User: The target is an SCP2 domain-containing protein from Bacillaceae.

Target sequence: MQQMFAQLVNNLNTNHVIKPLLRREAFILELDCEGKTFYLELKNGVFSVLTTTEDKNICLKGERCVLQDVLLGKVLLRHAKKKRTVEVHSSLRKLLLLESILHLVNVNEPAICKQCS

Starting nanobody sequence: EVQLVESGGGLVQPGGSLRLSCAASGFTFSNYFMSWVRQAPGKGLEWIGRIDTFGDTNYNPSLKSLVTISRDNSKNTLYLQMNSLRAEDTATYYCARVKYYIVRQGHEHIQADYWGQGTTVTVSS

Predicted complex (target, then binder):
Amino acid sequence: MQQMFAQLVNNLNTNHVIKPLLRREAFILELDCEGKTFYLELKNGVFSVLTTTEDKNICLKGERCVLQDVLLGKVLLRHAKKKRTVEVHSSLRKLLLLESILHLVNVNEPAICKQCS
Amino acid sequence: EVQLVESGGGLVQPGGSLRLSCAASGFTFSNYFMSWVRQAPGKGLEWIGRIDTFGDTNYNPSLKSLVTISRDNSKNTLYLQMNSLRAEDTATYYCARVKYYIVRQGHEHIQADYWGQGTTVTVSS
Repeated sequence: MQQMFAQLVNNLNTNHVIKPLLRREAFILELDCEGKTFYLELKNGVFSVLTTTEDKNICLKGERCVLQDVLLGKVLLRHAKKKRTVEVHSSLRKLLLLESILHLVNVNEPAICKQCS
Repeated sequence: EVQLVESGGGLVQPGGSLRLSCAASGFTFSNYFMSWVRQAPGKGLEWIGRIDTFGDTNYNPSLKSLVTISRDNSKNTLYLQMNSLRAEDTATYYCARVKYYIVRQGHEHIQADYWGQGTTVTVSS
């Protein structure tokens, strides 16, 4: 999880294809992976890993394997929500934005995937 | 009020080992990533590494074999273990609370919001 997350953040900040999606957007994503929380902020076109926050706009909760598949664009976020394999707390607009970002970044610059174990 | 107090510095012989401590107060220590940074006399700041809230670490590649960062959340304490010390490791060592970091081209760029006063390590025979 940690290594894949680091690679994904690097790709998010270096990928030029997603830039138009990031314009004028801001959000904080909480990932709750089996009780371990990670925070990712989009602000001013830059993704930052936050240590903690009280403000969050998108919350994803689930098992490591499922969250990895969603973050790597292997499973659409809306599909995981519908199947209830990921618990999602988000406005529809931000959900669709995040889904689009994850799809485009992984099609062009796939993150290194650690084996799910 | 946030406070970070480093300790454990001093004079050590080349090849020796030293463990630095950083006592944290005024915030929920377990909720924050923490980092060690050093500054050799007359030089700029050099990042050593950071530790996240779960104990996972990332180190400056040039120092990775020499250092180990750990934390004890029950004692609100951050640690830096240094081994095989050399004269070039003489520096003031700072504990820092990480607000966020950015990853670009495989490198972490941390942003700290609070720093300790530092503890000085001198490696000399």

Advisor: All structures and binding effects here are computed from models of the complex, not measured.

User: Numbering each chain sequentially, the first step is Val98→Trp in the binder's CDR3. What happens?

Advisor: The starting design has no reliable placement on the target, so Val98 has no assignable contacts. The edit is disfavored by the calculation. The variant cannot be placed reliably either, which leaves the cause open.

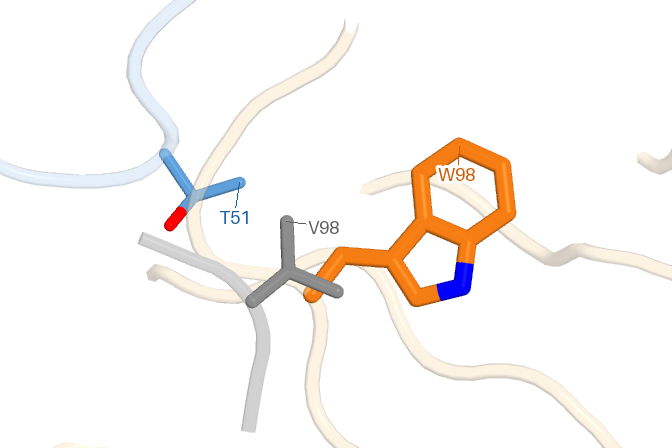
Val98→Trp is shown near target Thr51, with the old side chain gray, the new one orange and the target blue. The close-ups each come from a single predicted structure, whose polar contacts are dashed; a bond that most other predictions lack is treated as absent in the text.

User: What about Arg50→Leu and Asp56→Glu in CDR2, together with Val103→Tyr in CDR3?

Advisor: The partners of the original residues are unknown. The combination is predicted to bind more weakly than the start. Its position is also uncertain, and no single edit can be blamed.

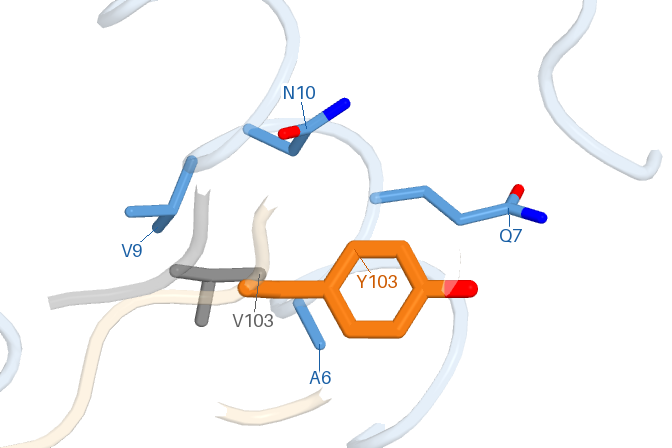
Val103→Tyr is shown with target Ala6, Gln7, Val9 and Asn10.

User: How does Val98→Gln compare with the start?

Advisor: Computed binding goes down, again without a trustworthy model of the complex. Both a large aromatic and a polar amide rank below valine here. Perhaps its compact, branched shape suits the base of CDR3, though no contacts establish that.

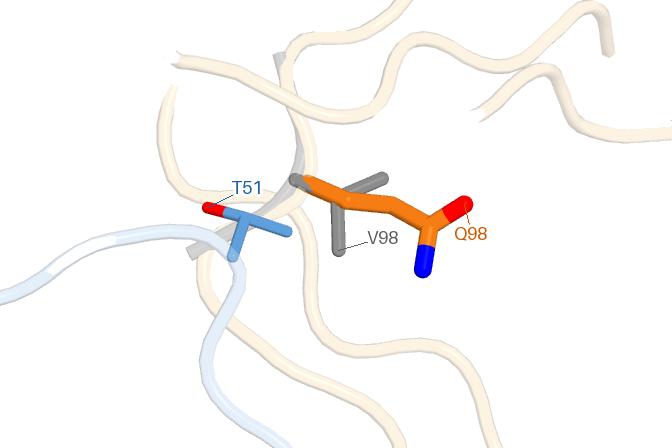
Val98→Gln is shown beside target Thr51.

User: And Val103→Tyr by itself?

Advisor: It is predicted to be deleterious. The tyrosine therefore carries a cost even without the CDR2 edits, but the binding geometry is too uncertain to say why.

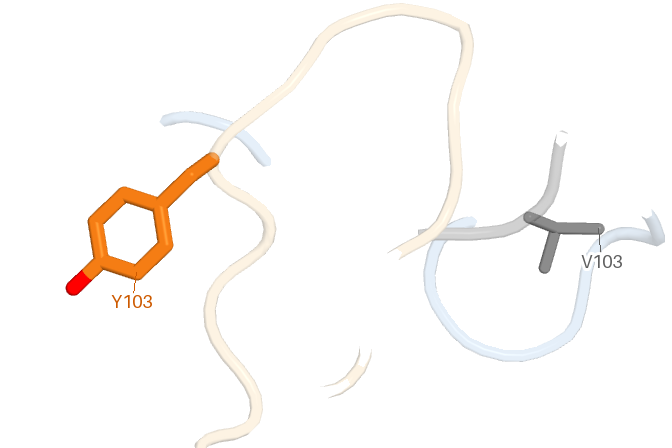
Val103→Tyr is shown with the old binder laid onto the new pose and no target residue close enough to draw.

User: What does Phe54→Glu do in CDR2?

Advisor: It exchanges an aromatic ring, whose partners are unknown, for a negative charge. The calculation disfavors it. The complex stays unresolved, so a need for the ring is only a guess.

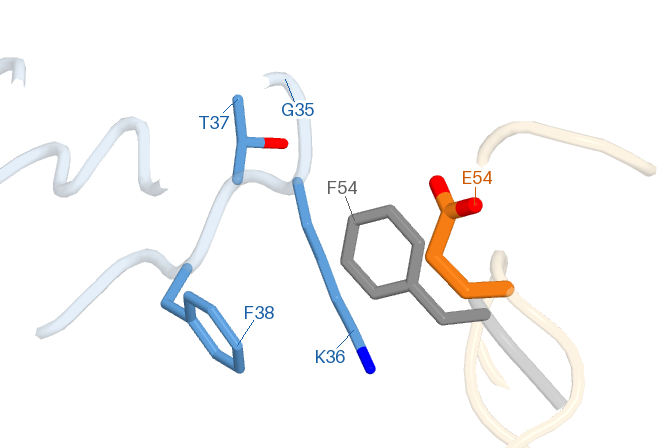
Phe54→Glu is shown with target Gly35, Lys36, Thr37 and Phe38.

User: And Tyr101→Glu in CDR3?

Advisor: Tyr101 likewise has no dependable contacts in the start. The variant is predicted to bind more weakly. With no clear placement, the loss of aromatic surface and the added charge are both possible causes.

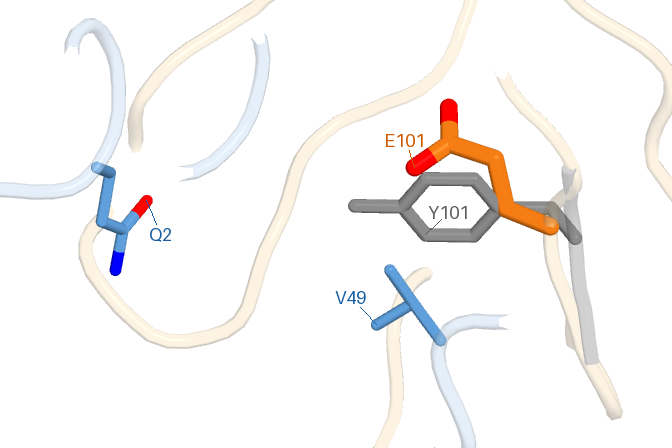
Tyr101→Glu is shown with target Gln2 and Val49.

User: How does Val103→Leu fare?

Advisor: The side chain stays hydrophobic but grows by a carbon and branches farther from the backbone. Computed binding falls, so the start remains the running best. No contacts can be trusted, but the leucine and tyrosine results together suggest limited room.

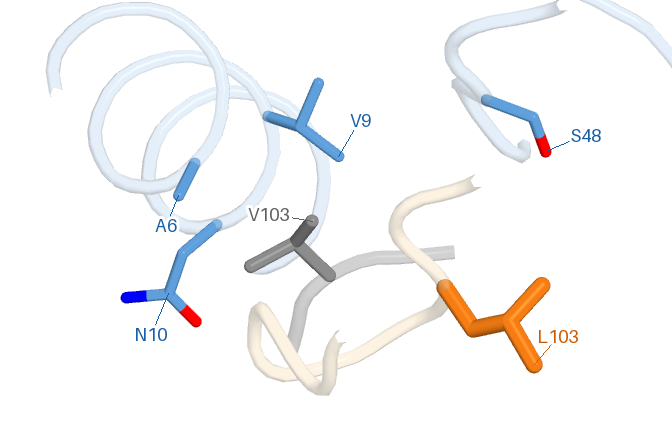
Val103→Leu is shown with target Ala6, Val9, Asn10 and Ser48.

User: What about Phe54→Tyr?

Advisor: This keeps the ring and adds a hydroxyl. The variant is predicted to bind more tightly and becomes the running best.

The binder now has a well-defined placement. Tyr54 lies against target Lys36 and Phe38 and hydrogen-bonds to the backbone and side chain of Thr37, all on one strand. The ring probably covers nonpolar surface while the hydroxyl anchors it, a combination that neither phenylalanine nor glutamate offers.

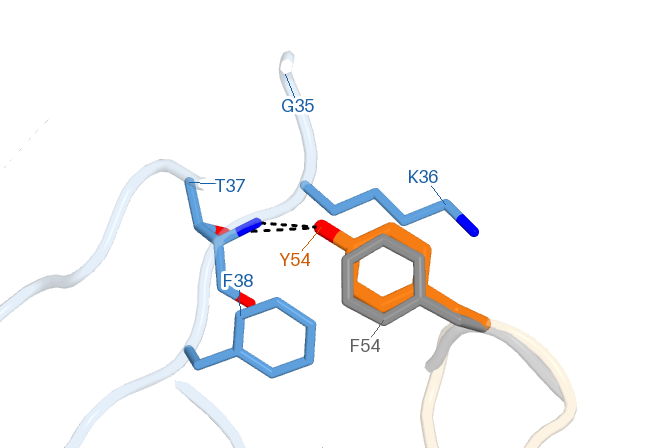
Phe54→Tyr is shown with target Gly35, Lys36, Thr37 and Phe38.

User: With Tyr54 carried forward, what do Val98→Gly, Lys99→Asn and Arg104→Gln do in CDR3?

Advisor: In the running best, Val98 grazes target Thr51, Lys99 forms a backbone-to-backbone hydrogen bond with that threonine, and Arg104 just reaches target Asn10 and Val46. The step is strongly disfavored by the calculation. The defined placement disappears. Glycine might loosen the base of the loop and disturb the neighboring backbone bond, but the edits cannot be separated.

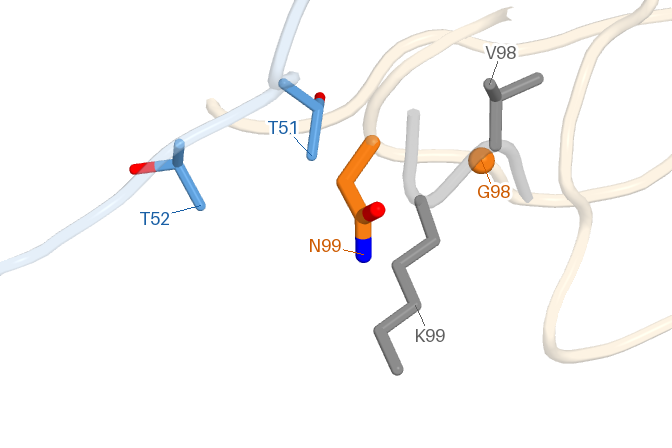
Lys99→Asn and Val98→Gly are shown near target Thr51 and Thr52, with the variant laid onto the earlier design's pose.

User: What happens with Phe33→Tyr in CDR1?

Advisor: Phe33 rests against target Val49, Leu50 and Thr51, and its backbone hydrogen-bonds to Thr51. Computed binding goes up sharply, making this the running best.

Tyr33 keeps the backbone bond and the contact with Thr51, and now both touches and hydrogen-bonds to Gln2 on the target's helix. Binder Arg50 and Asp52 also gain hydrogen bonds to Gln2. A glutamine amide can both donate and accept such bonds, so the added hydroxyl plausibly helps organize a polar network around it.

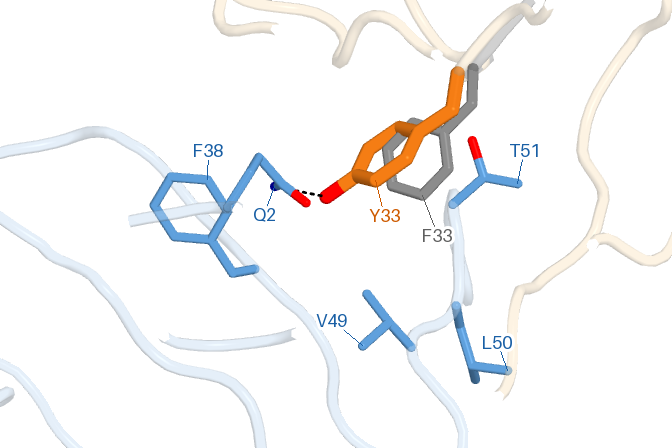
Phe33→Tyr is shown with target Gln2, Phe38, Val49, Leu50 and Thr51.

User: On the design with both new tyrosines, what does Gly106→Gln do?

Advisor: Gly106, in CDR3, hydrogen-bonds through its backbone to target Asn10. The edit is predicted to be deleterious. Gln106 keeps that bond and adds no contact, so the contacts do not explain the loss. The loop may prefer a backbone shape that glycine adopts more easily.

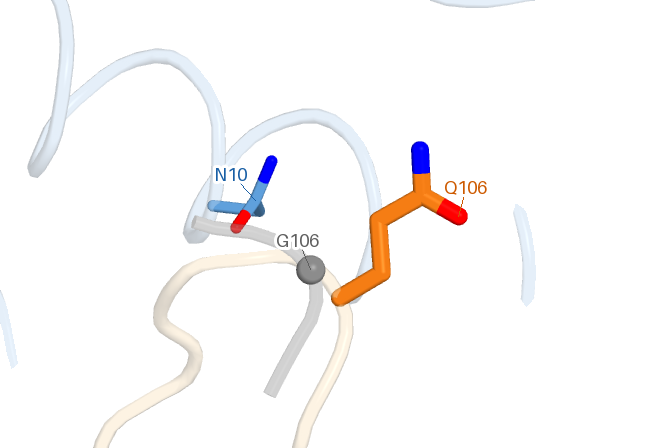
Gly106→Gln is shown beside target Asn10.

User: How about Tyr54→Arg, Tyr101→Pro and Gln105→Leu together?

Advisor: Tyr54 sits against target Lys36 and Phe38 and bonds to the Thr37 backbone. Tyr101 hydrogen-bonds to target Gln2, leans on Val49 and pairs with its backbone. The backbone of Gln105 bonds to target Asn10.

The variant is predicted to bind far more weakly, and it can no longer be placed with confidence. Proline lacks the amide hydrogen used in backbone pairing, and arginine removes the ring at position 54. Either could matter, but this step isolates none of its edits.

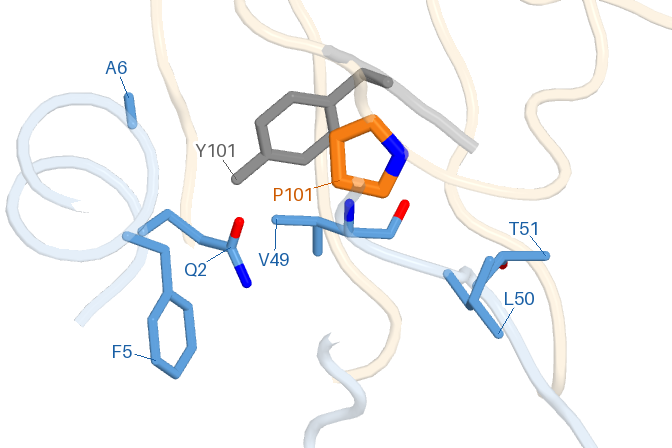
Tyr101→Pro is shown with target Gln2, Phe5, Ala6 and Val49 through Thr51, with the variant laid onto the earlier design's pose.

User: What about Ile102→Met?

Advisor: Ile102, in CDR3, contacts Val46 and Ser48 on a target strand. The edit is predicted to be neutral, and the running best keeps isoleucine. Met102 meets the same residues, while binder Tyr101 picks up a contact with target Ala6. This patch seems to accept either a branched or a flexible hydrophobic side chain of similar size.

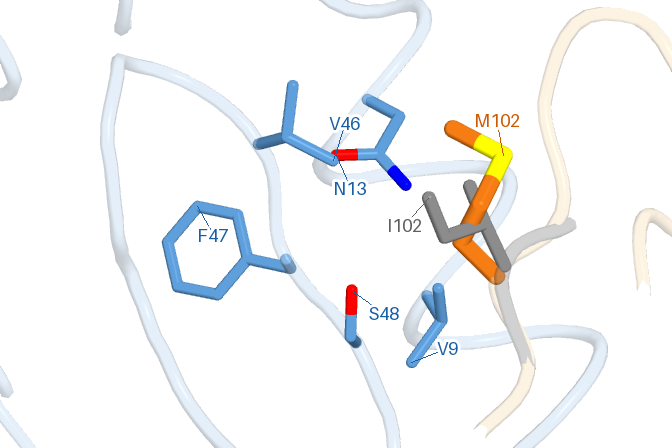
Ile102→Met is shown with target Val9, Asn13, Val46, Phe47 and Ser48.

User: What do Tyr33→His, Arg104→Tyr and Gly106→Thr do together?

Advisor: Tyr33 engages target Gln2 and Thr51, Arg104 lies against target Asn13, and the Gly106 backbone bonds to target Asn10. Computed binding drops steeply.

His33 still touches Thr51, but the hydrogen bonds at this position are gone. Binder Arg50 loses its bond to Gln2, Asp52 its packing against Gln2, and Lys99 its backbone pairing with Thr51. Meanwhile, Tyr104 contacts target Asn13 and Thr14, and Thr106 retains the Asn10 bond. The losses cluster around position 33, suggesting that histidine is too short to sustain the network, although the other edits may contribute.

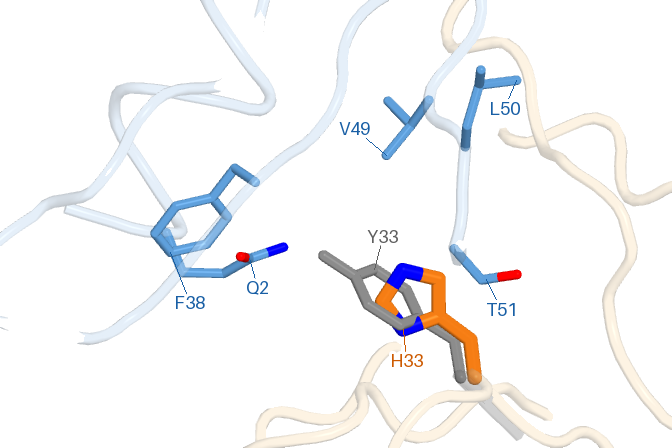
Tyr33→His is shown with target Gln2, Phe38, Val49, Leu50 and Thr51.

User: And Val103→Arg?

Advisor: Val103 sits against Ala6 and Asn10 on the target's helix, with a hydrogen bond from its backbone to Asn13. The edit is predicted to be strongly deleterious, and no reliable binding geometry remains. Arginine, leucine and tyrosine are all larger than valine and all rank below it, which is consistent with a tight fit against the helix.

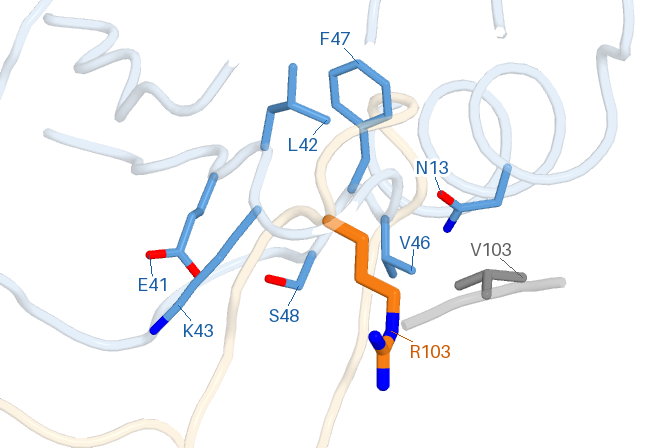
Val103→Arg is shown near target Asn13, Glu41 through Lys43 and Val46 through Ser48, with the variant laid onto the earlier design's pose.

User: How do Asn31→Lys, Lys99→Arg and Arg104→Tyr fare?

Advisor: Asn31, in CDR1, only brushes target Thr51 and Thr52. Lys99 pairs with the Thr51 backbone, and Arg104 contacts target Asn13. The combination is favored by the calculation and becomes the running best.

The Lys31 backbone now hydrogen-bonds to Thr51, Arg99 preserves the backbone pairing, and Tyr104 spreads across target Asn13 and Thr14. Binder Tyr101 also gains contact with target Ala6. Broader coverage of the helix and a better fit at the Thr51 loop may both help, but no edit can take the credit alone.

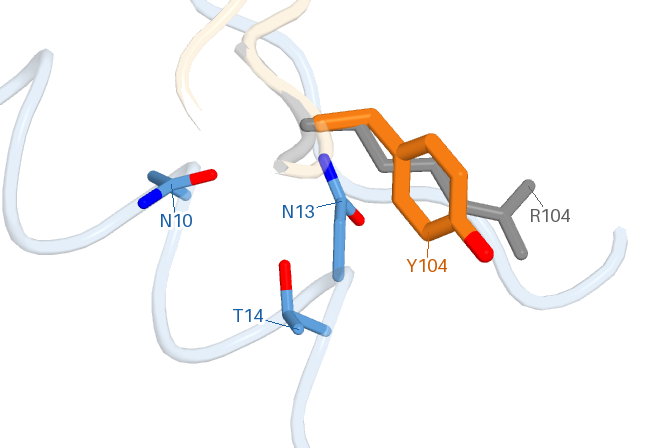
Arg104→Tyr is shown with target Asn10, Asn13 and Thr14.

User: With those edits kept, what does Tyr101→Arg do?

Advisor: Tyr101 bridges the target's helix and strand, hydrogen-bonding to Gln2, touching Ala6 and Val49, and pairing with the Val49 backbone. The variant is predicted to bind much more weakly, and its placement becomes uncertain. Glutamate here is also disfavored, as is the combination containing proline. A rigid ring with a polar tip probably fills this space in a way those side chains cannot.

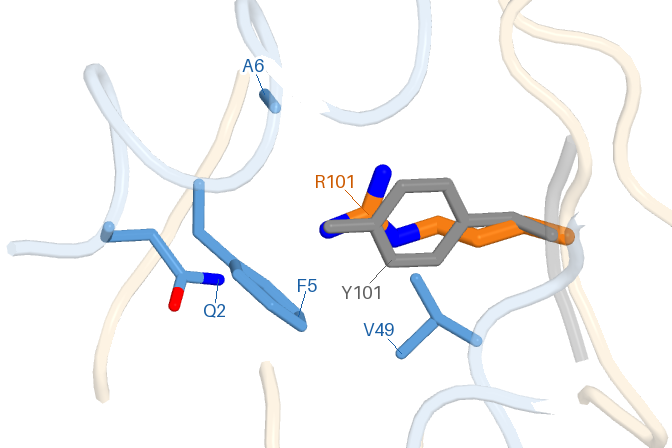
Tyr101→Arg is shown with target Gln2, Phe5, Ala6 and Val49.

User: What about Tyr104→His?

Advisor: Tyr104 rests on target Asn13 and Thr14. Computed binding is essentially unchanged, so the running best keeps tyrosine. His104 touches the same residues, suggesting that a smaller ring suffices and the hydroxyl matters little here.

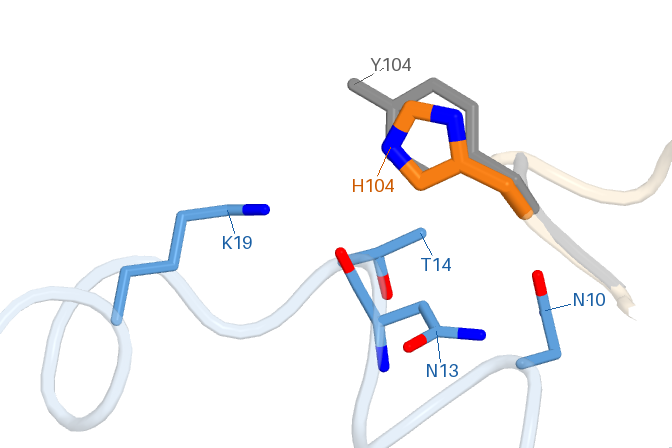
Tyr104→His is shown with target Asn10, Asn13, Thr14 and Lys19.

User: Which design ranks best overall?

Advisor: It is the one carrying Phe54→Tyr, Phe33→Tyr, Asn31→Lys, Lys99→Arg and Arg104→Tyr. It is predicted to bind far more tightly than the start, with a confidently modelled interface.

Final sequence: EVQLVESGGGLVQPGGSLRLSCAASGFTFSKYYMSWVRQAPGKGLEWIGRIDTYGDTNYNPSLKSLVTISRDNSKNTLYLQMNSLRAEDTATYYCARVRYYIVYQGHEHIQADYWGQGTTVTVSS

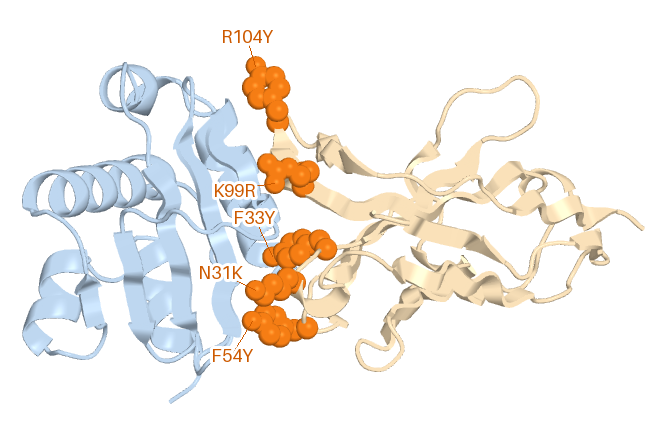
The whole final complex is shown with the target pale blue, the binder pale orange and the side chains that differ from the start as orange spheres.

User: What does this target want from a binder?

Advisor: The predictions favor tyrosine at binder positions 33, 54 and 101, where each combines ring packing with hydrogen bonding. Tyr33 and Tyr101 join binder Arg50 and Asp52 around target Gln2, while Tyr54 covers the target strand from Lys36 to Phe38.

In CDR3, they favor a small valine at 103 against the helix and glycine at 106. They accept isoleucine or methionine at 102, and tyrosine or histidine at 104. The binder's backbone also bonds to target Asn10, Asn13, Thr14, Val49 and Thr51, so loop shape probably matters alongside side-chain chemistry.

The calculation disfavors larger residues at 103, charged ones at 101, glutamate at 54, glutamine at 106, and tryptophan or glutamine in place of Val98. Histidine at 33, arginine at 54, glycine at 98 and proline at 101 also warrant caution, though they appear only in combined edits.